Designing a minibinder against demethylmenaquinone methyltransferase from Planctomycetia

Target sequence: MRPTVSDSTAAHHESNRHFYDRIANAYDLIADSNERAARQTGVRALALKPGESVLELGFGTGNEVLDLAALVGAEGKVAGIDISSGMLAVSQRKLAEAVPAPQAPIDLRLGDARSLPFADNTFDAAYTSFTLELFPEGDIPLVLAEARRVLKPGGRIGIVSMATVRPGNRVSGLEKTYIWMHRHFPHLVDCRPIDTEALVSAAGFEVASCEDLEIWTMPVRVVIGRK

Starting minibinder: MISEKEFAKEAREFFEDVLSETPEDQQLNYVRRAMRMVIDGFLSEESSGNLTPSEFRLFELALELLFELNEEVKERRKQ

Predicted starting complex, target first:
Amino acid sequence: MRPTVSDSTAAHHESNRHFYDRIANAYDLIADSNERAARQTGVRALALKPGESVLELGFGTGNEVLDLAALVGAEGKVAGIDISSGMLAVSQRKLAEAVPAPQAPIDLRLGDARSLPFADNTFDAAYTSFTLELFPEGDIPLVLAEARRVLKPGGRIGIVSMATVRPGNRVSGLEKTYIWMHRHFPHLVDCRPIDTEALVSAAGFEVASCEDLEIWTMPVRVVIGRK
Amino acid sequence: MISEKEFAKEAREFFEDVLSETPEDQQLNYVRRAMRMVIDGFLSEESSGNLTPSEFRLFELALELLFELNEEVKERRKQ
């Protein structure tokens, strides 16, 4: 049953759907660039095996969901969580149109990674890319604690994120853009590089591997943590 | 609060200024990274419940502008 909405709210919902489709198109352009290599590195480092269960945190438009499904195969399963109903709608359409259709069961849910709707010790692996940066800094430990909770003992998490680096006083085009964004959107939650290795370790994972990459002057880090 | 028309003009001038300082072989990378920053900002505000209809529209304008710039940079590289 739809909630009660005004006419302006209904028009806003239709505009939102179009914008989420444009986001999906933008992600296709981004995937043809430097980020695809980093995401692929993270997926490979996770070393998924056929038959395993894997959870993606922040599945966005669903690109990695399909890759994860292919890796775990018909005997495995994929779950995903995203707080954005628009992203869920985009991902579900992508899955329905996928050729070939994925053979692994896929369970995509609307939800908040700070409180996962899964039981303890459910998944062999968890994956997240460029998602932790979207949370307030103080909330990242909550997300990682929930990820650890739902992982089986001996399970692992793979994280792809922008790494913390503080260049000198030089202002890059990306730094200028960051400042410009905050000027126009003053309530913007900080979408800044994070210290992924330190966060993973503080959350009680054993850091199994850490690989540094670079995307156009910005350091990127792939971290594998074991429960 | 900035109007949509003023924002679109200001945003285009801003991105073009950054592109003018960006080496030619890095201009597409910049545009696509800026798309990511706009998307991240939008998703972050959406998840926090702070997104107003006015802000939503500004994110739309910024992303559409970056699509236009992506095509313009591609055309310049053909020449």
């Amino acid at each position: 049953m739809r909630p009660t909405v005004s006419d302006s709210t209904a028009a806003h919902h239709e505009s939102n759907r179009h914008f989420y489709d444009r986001i999906a198109n933008a992600y296709d352009l981004i995937a043809d660039s430097n980020e695809r290599a980093a995401r692929q590195t993270g997926v490979r480092a996770l070393a998924l095996k056929p038959g395993e269960s894997v959870l993606e945190l922040g599945f966005g438009t669903g690109n990695e969901v399909l890759d994860l499904a292919a890796l775990v195969g018909a005997e495995g399963k994929v779950a995903g969580i995203d707080i954005s109903s628009g992203m869920l709608a985009v991902s579900q359409r992508k899955l329905a149109e996928a050729v070939p259709a994925p053979q692994a069961p896929i369970d995509l849910r609307l939800g908040d990674a700070r409180s996962l709707p899964f039981a303890d010790n459910t998944f062999d692996a968890a994956y997240t890319s460029f998602t932790l940066e979207l949370f307030p800094e103080g909330d990242i430990p909550l997300v990682l604690a929930e990820a650890r909770r739902v992982l089986k003992p001996g399970g692992r998490i793979g994280i792809v994120s922008m790494a913390t680096v503080r260049p000198g006083n030089r202002v890059s085009g990306l730094e200028k853009t960051y400042i410009w964004m905050h000027r126009h959107f003053p309530h913007l939650v900080d979408c800044r590089p994070i210290d992924t290795e330190a966060l993973v370790s503080a959350a009680g994972f054993e850091v199994a591997s850490c690989e540094d990459l670079e995307i156009w002057t910005m350091p990127v880090r792939v971290v594998i943590g074991r429960k | 609060m900035i109007s949509e028309k003023e924002f679109a003009k200001e945003a285009r001038e801003f991105f073009e200024d950054v592109l003018s300082e960006t080496p030619e072989d890095q201009q597409l990378n910049y545009v696509r990274r800026a798309m990511r920053m706009v998307i991240d900002g939008f998703l972050s505000e959406e998840s926090s419940g702070n997104l107003t209809p006015s802000e939503f529209r500004l994110f739309e304008l910024a992303l559409e502008l970056l699509f236009e710039l992506n095509e313009e940079v591609k055309e310049r590289r053909k020449q």

Every structure and every effect on binding described here was predicted by computation rather than measured.

Trial 1. The first substitution was Arg33 to Met, in the binder's second helix. The arginine formed a salt bridge with target Glu35 and lay against Leu174. When methionine was introduced into the starting design, predicted binding improved, and this variant became the running best. Met33 gave up the salt bridge but kept Leu174 and reached Trp216 and Met218, while binder Tyr30 picked up target Gly173. A flexible, uncharged side chain probably suited this nonpolar patch better than a charged one, which is costly to strip of water.

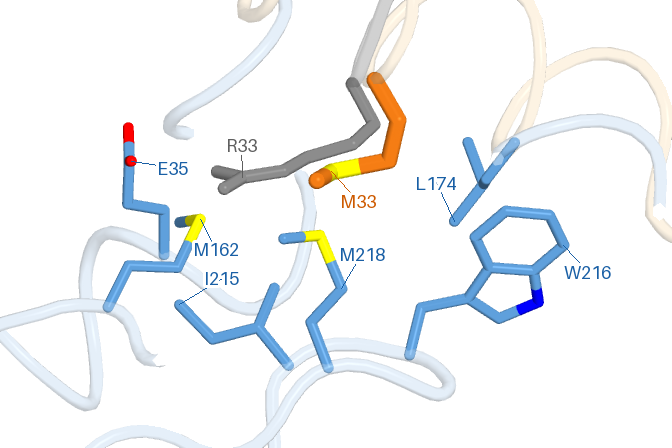
Arg33 to Met near target Glu35, Leu174, Trp216 and Met218, with the old side chain in gray, the new one in orange and target residues in blue. Here and below, any dashes link polar atoms that lie close in one sampled model; the text counts only contacts that most of the models share.

Trial 2. Arg57 to Lys and Glu60 to Asp were made together in the third helix. Arg57 had no lasting contact with the target, and Glu60 rested against target Phe19. Relative to the running best, the pair weakened the predicted association and was dropped. Lys57 also stayed clear of the target, while Asp60 kept Phe19 and added a salt bridge to Arg22. These contacts did not explain the loss. Aspartate favors helices less than glutamate does, which may have mattered, but neither substitution was tested alone.

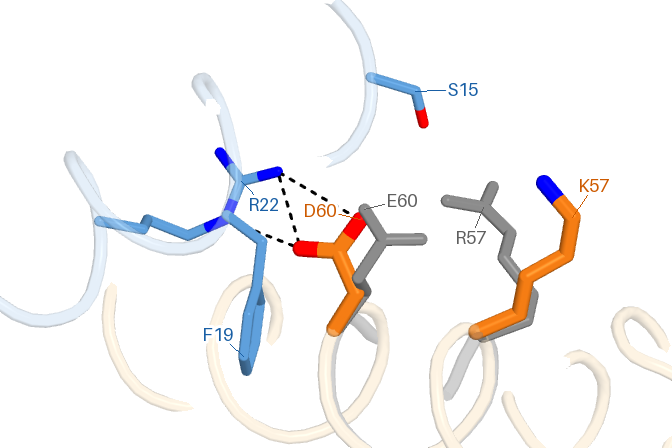
Glu60 to Asp and Arg57 to Lys, with target Ser15, Phe19 and Arg22.

Trial 3. Leu58 to Asn replaced a third-helix residue that leaned on target Phe185. For this substitution, predicted binding was steady, and the running best was kept. Asn58 still touched Phe185, and binder Asn50 gained a contact with target His187. The position apparently did not require a hydrophobic side chain, perhaps because neighboring Phe59 also covered the target's ring.

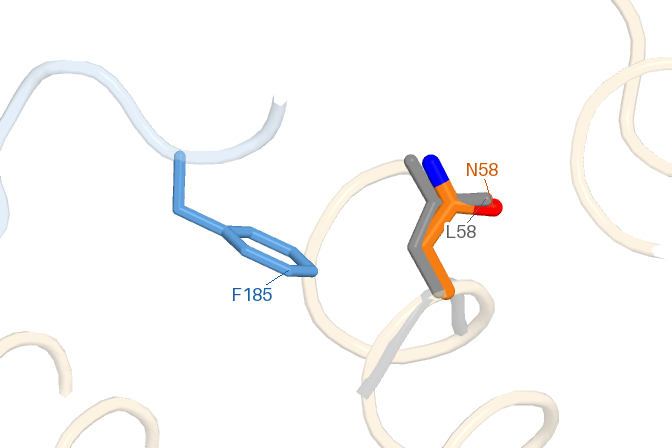
Leu58 to Asn beside target Phe185.

Trial 4. Glu55 to Ile was combined with Phe56 to Glu, both in the third helix. Glu55 touched target Phe185, and Phe56 lay across His12, Asn16 and Phe19. When the pair was introduced, modelled binding was essentially unchanged, so neither was carried forward. Ile55 stayed on Phe185, whereas Glu56 only grazed Asn16 and Phe19, and binder Glu46 lost its packing against target Tyr20. The aromatic contacts at position 56 may have been dispensable, although opposing effects of the two substitutions could not be excluded.

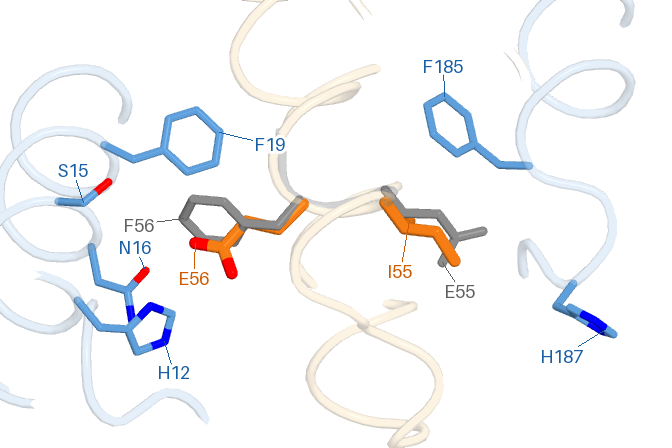
Phe56 to Glu and Glu55 to Ile, with target His12, Asn16, Phe19 and Phe185.

Trial 5. Arg32 to Gln, in the second helix, was paired with Glu60 to Asp. Arg32 lay against target Leu29, and Glu60 against Phe19. Relative to the running best, these substitutions weakened the computed association and were set aside. Gln32 kept Leu29 and hydrogen-bonded to target Ser33 and Asn34. Asp60 again paired with target Arg22, but binder Glu64 lost its own salt bridge to that arginine, so one acid seemed merely to displace another. Suspicion fell on Asp60, shared with trial 2, though it was never isolated.

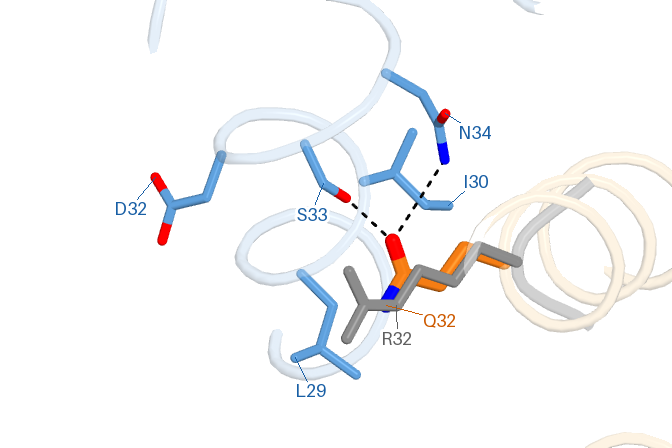
Arg32 to Gln near target Leu29, Ser33 and Asn34.

Trial 6. Phe42 to Tyr added a hydroxyl to a second-helix ring nestled among target Phe19, Tyr20 and Ile23. For this substitution, predicted binding was lower, and phenylalanine stayed. Tyr42 kept those neighbors and hydrogen-bonded to Tyr20, while binder Glu46 stopped packing against the same tyrosine. In such nonpolar surroundings, the new bond may not have repaid the cost of accommodating a hydroxyl and removing its water.

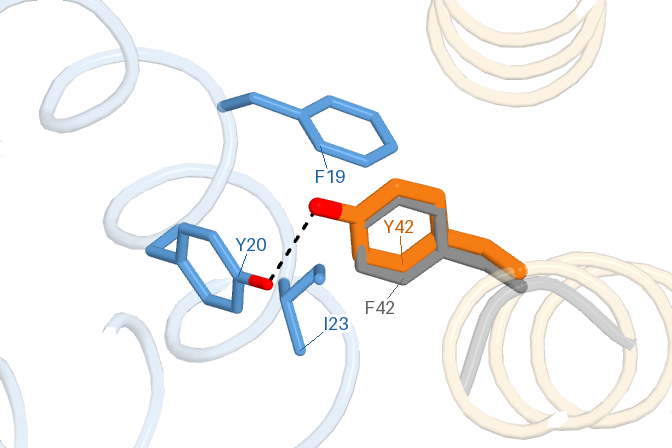
Phe42 to Tyr among target Phe19, Tyr20 and Ile23.

Trial 7. Glu21 to Tyr altered a first-helix residue that formed a salt bridge with target Lys176. When tyrosine was introduced into the running best, predicted binding weakened, and the substitution was discarded. Tyr21 only brushed the lysine, and binder Glu46 lost a hydrogen bond to target Ser84. The likely reason was that a complementary charge had been removed and the ring found no surface to cover in exchange.

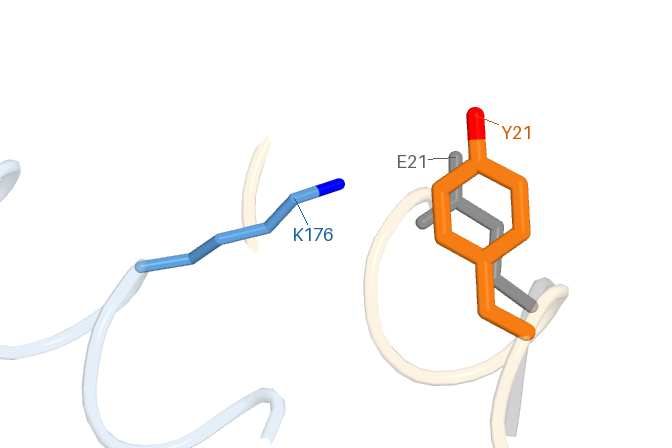
Glu21 to Tyr beside target Lys176.

Trial 8. Phe67 to Val changed a third-helix residue that spread over target Arg22, Asn25, Ala26 and Leu29. Relative to the running best, valine weakened the modelled association and was not retained. Val67 made no persistent contact with the target, and a new hydrogen bond from binder Arg32 to the backbone of target Leu29 evidently did not compensate. Valine was probably too short to reach the opposing helix.

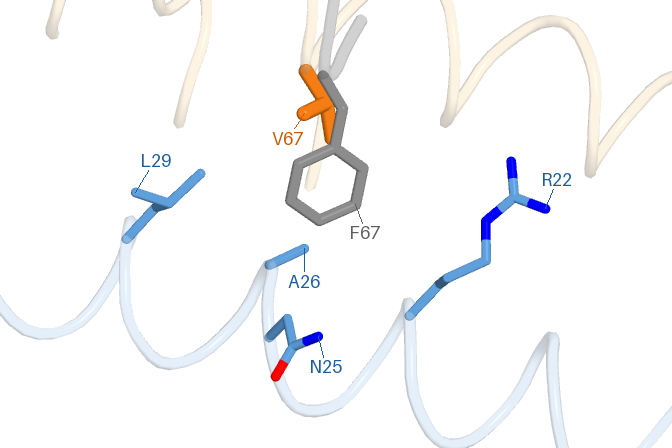
Phe67 to Val opposite target Arg22, Asn25, Ala26 and Leu29.

Trial 9. Phe7 to His swapped a ring early in the first helix, where it touched target Trp180 and His184. For this substitution, computed binding held steady, and the running best stood. His7 lost Trp180 and made only a glancing contact with His184. Phe7 may have contributed little because binder Ala11, Phe14 and Phe15 also lay against the tryptophan.

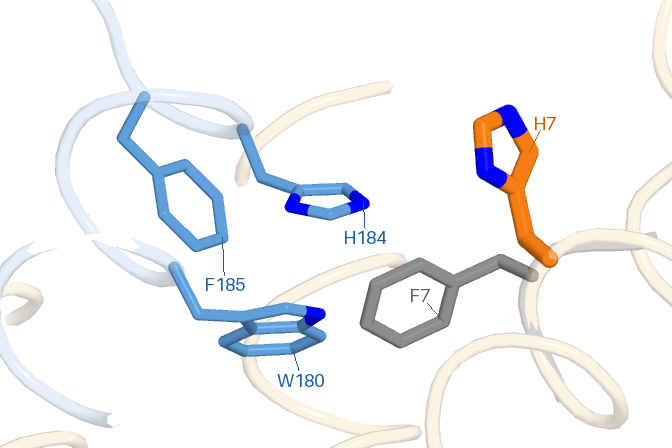
Phe7 to His near target Trp180, His184 and Phe185.

Trial 10. Glu45 to Lys, in the second helix, came with Glu64 to Tyr, in the third. Glu45 touched target His187 and Leu188 and hydrogen-bonded to the latter's backbone, while Glu64 formed a salt bridge with Arg22. When both were introduced, predicted binding remained about the same, and neither was kept. Lys45 stayed against Leu188 and bonded instead to the backbone of Pro186, whereas Tyr64 scarcely reached Arg22. Neither acid seemed essential, although a gain at one site could have hidden a loss at the other.

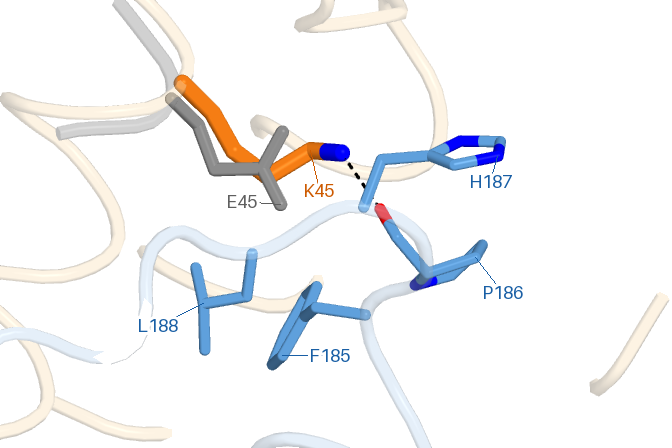
Glu45 to Lys beside target Pro186, His187 and Leu188.

Trial 11. Phe7 to Asn put a small polar residue in place of the ring that touched target Trp180 and His184. Relative to the running best, it did not appreciably alter the predicted association and was not adopted. Asn7 had no stable target contact. Elsewhere, binder Leu58 gained target His184 and binder Arg32 lost target Leu29. Together with trial 9, this suggested that a residue can sit in an interface without doing much to hold it together.

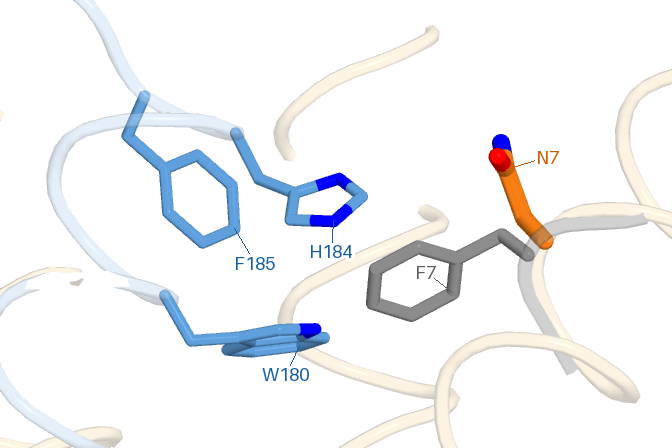
Phe7 to Asn near target Trp180, His184 and Phe185.

Trial 12. Met33 to His replaced the methionine lying against target Leu174, Trp216 and Met218. For histidine, modelled binding was steady, so Met33 remained. His33 reached the same residues, although binder Tyr30 lost its contact with target Gly173. Since methionine and the largely neutral histidine fared alike, their advantage over arginine probably came from covering this patch without a full charge.

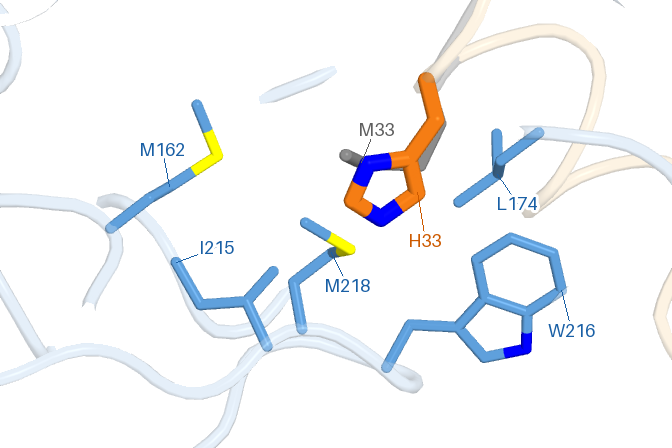
Met33 to His beside target Leu174, Trp216 and Met218.

Trial 13. Phe42 to Met exchanged the ring among target Phe19, Tyr20 and Ile23 for a flexible nonpolar chain. When it was introduced into the running best, predicted binding weakened, and Phe42 was retained. Met42 kept the aromatic neighbors but lost Ile23, despite new contacts elsewhere, including binder Ser44 with target Leu134. Taken with trial 6, this implied that the site preferred both the shape of a ring and a wholly nonpolar surface.

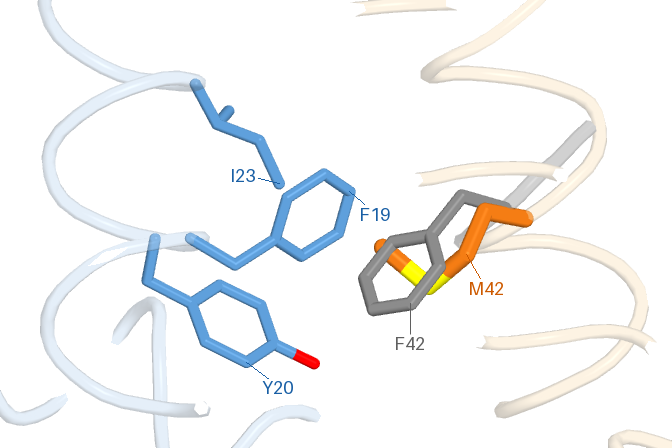
Phe42 to Met among target Phe19, Tyr20 and Ile23.

Trial 14. Val18 to Ser changed a first-helix residue that rested on target Gly173. Relative to the running best, serine made little difference to the computed association and was not carried forward. Ser18 no longer held any consistent contact with the target. The valine's contact with glycine, which has no side chain to interlock with, had presumably been worth little.

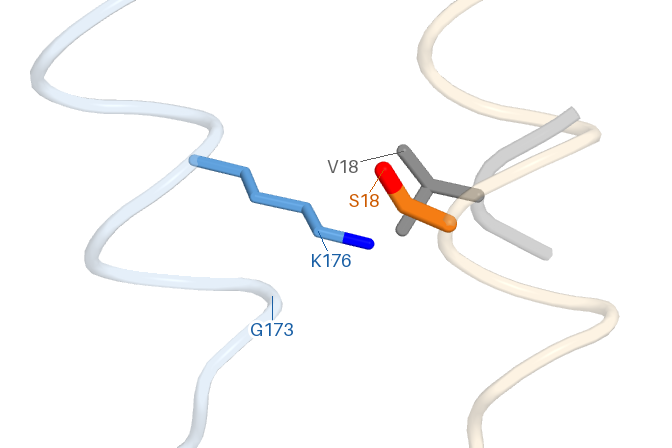
Val18 to Ser near target Gly173 and Lys176.

Trial 15. Tyr30 to His altered a second-helix residue that lay on target Gly173 and Leu174 and hydrogen-bonded to Thr177. For this substitution, predicted binding was lower, and tyrosine stayed. His30 preserved those interactions, so its own contacts did not account for the result. Binder Gln26, however, lost its hydrogen bond to target Trp216, and Glu46 its packing on target Tyr20. The larger ring may have helped to seat the surrounding residues.

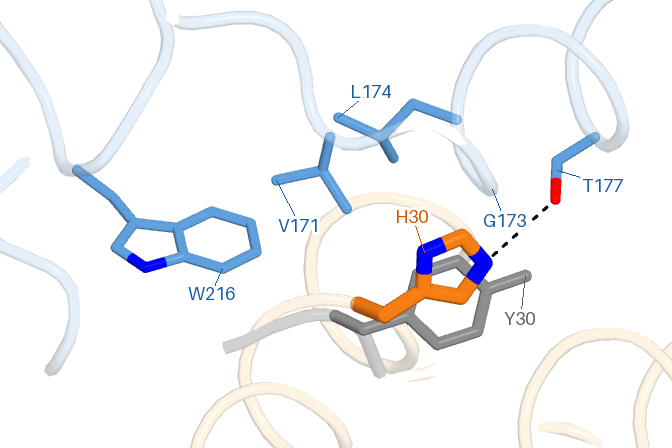
Tyr30 to His near target Gly173, Leu174, Thr177 and Trp216.

Trial 16. Ser47 to Ile, in the second helix, was combined with Phe67 to Leu. Ser47 touched target Ile83, and Phe67 covered Arg22, Asn25, Ala26 and Leu29. When the pair was introduced, predicted binding improved, and both entered the running best. Ile47 settled against target Leu134 and Phe135, its backbone hydrogen-bonded to Arg114, and binder Leu43 and Ser44 also came against Leu134. Leu67, unlike the shorter valine, still reached target Arg22 and Ala26. The new hydrophobic cluster was a plausible source of the gain, but the two substitutions were not tested separately. Binder Glu46 again lost its packing on target Tyr20, which made that contact a poor explanation for earlier setbacks.

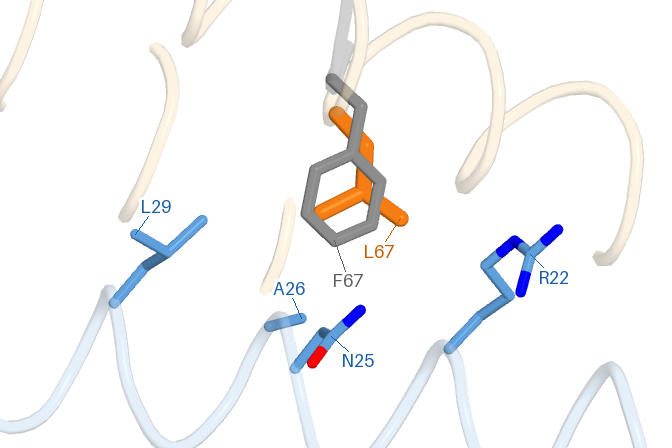
Phe67 to Leu opposite target Arg22, Asn25, Ala26 and Leu29.

Trial 17. Glu55 to Ile was made alone, replacing the glutamate against target Phe185. Relative to the running best, it weakened the predicted association and was dropped. Ile55 still touched Phe185, but distant contacts shifted. Binder Phe15 lost target Trp180 and binder Arg32 and Met35 lost target Leu29, while binder Arg36 gained target Ile30 and Met162. The local contact offered no explanation, though a change in how the binder sat may have been responsible. The same substitution had been part of a neutral pair in trial 4, on a different background.

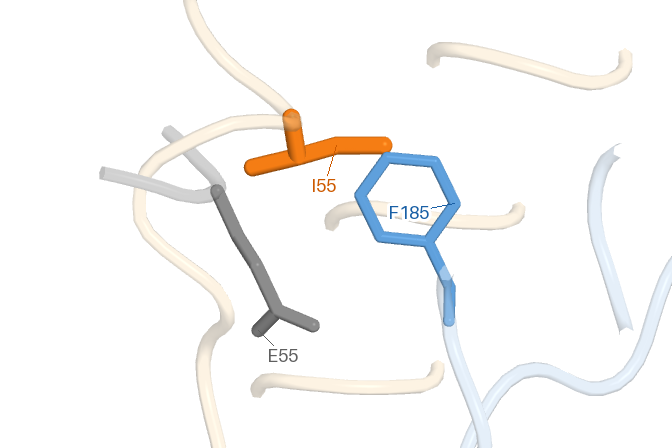
Glu55 to Ile beside target Phe185, with the old binder superimposed on the new pose.

The best design overall came from trial 16 and carried Arg33 to Met, Ser47 to Ile and Phe67 to Leu. Its predicted binding was far better than that of the starting design, and its interface was modelled with confidence.

Final minibinder: MISEKEFAKEAREFFEDVLSETPEDQQLNYVRMAMRMVIDGFLSEEISGNLTPSEFRLFELALELLLELNEEVKERRKQ

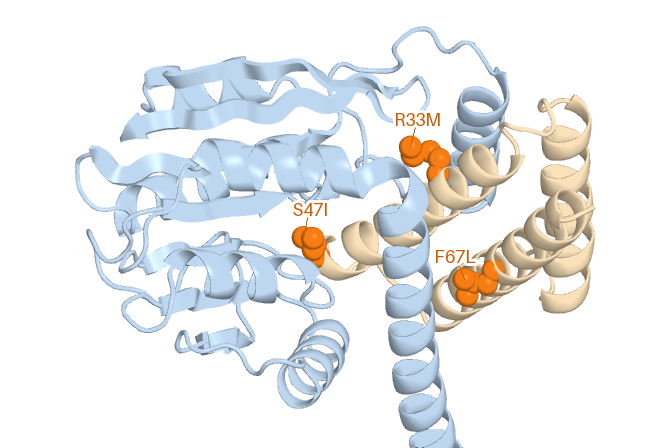
The whole final complex, with the target in pale blue, the binder in pale orange and the side chains that differ from the start as orange spheres.

For this target, the predictions favored well-fitted, uncharged side chains along the binder's second helix. Position 33 did best with methionine or histidine against target Leu174, Trp216 and Met218, and position 42 with phenylalanine among Phe19, Tyr20 and Ile23. Tyrosine was preferred to histidine at position 30, beside target Leu174 and Thr177. Isoleucine at 47, against target Leu134 and Phe135, was favored together with leucine at 67, which was long enough to reach Arg22 and Ala26. In the first helix, the charge worth keeping was Glu21, opposite target Lys176.

Binder positions 7, 18 and 58 tolerated polar replacements, while 45, 56 and 64 appeared tolerant only on the evidence of paired substitutions. The predictions argued against arginine at 33, tyrosine at 21, tyrosine or methionine at 42, valine at 67, isoleucine at 55 in the final background and, less certainly, aspartate at 60. Added hydrogen bonds and salt bridges were not enough on their own, and the predicted gains came with fuller coverage of the target's nonpolar patches.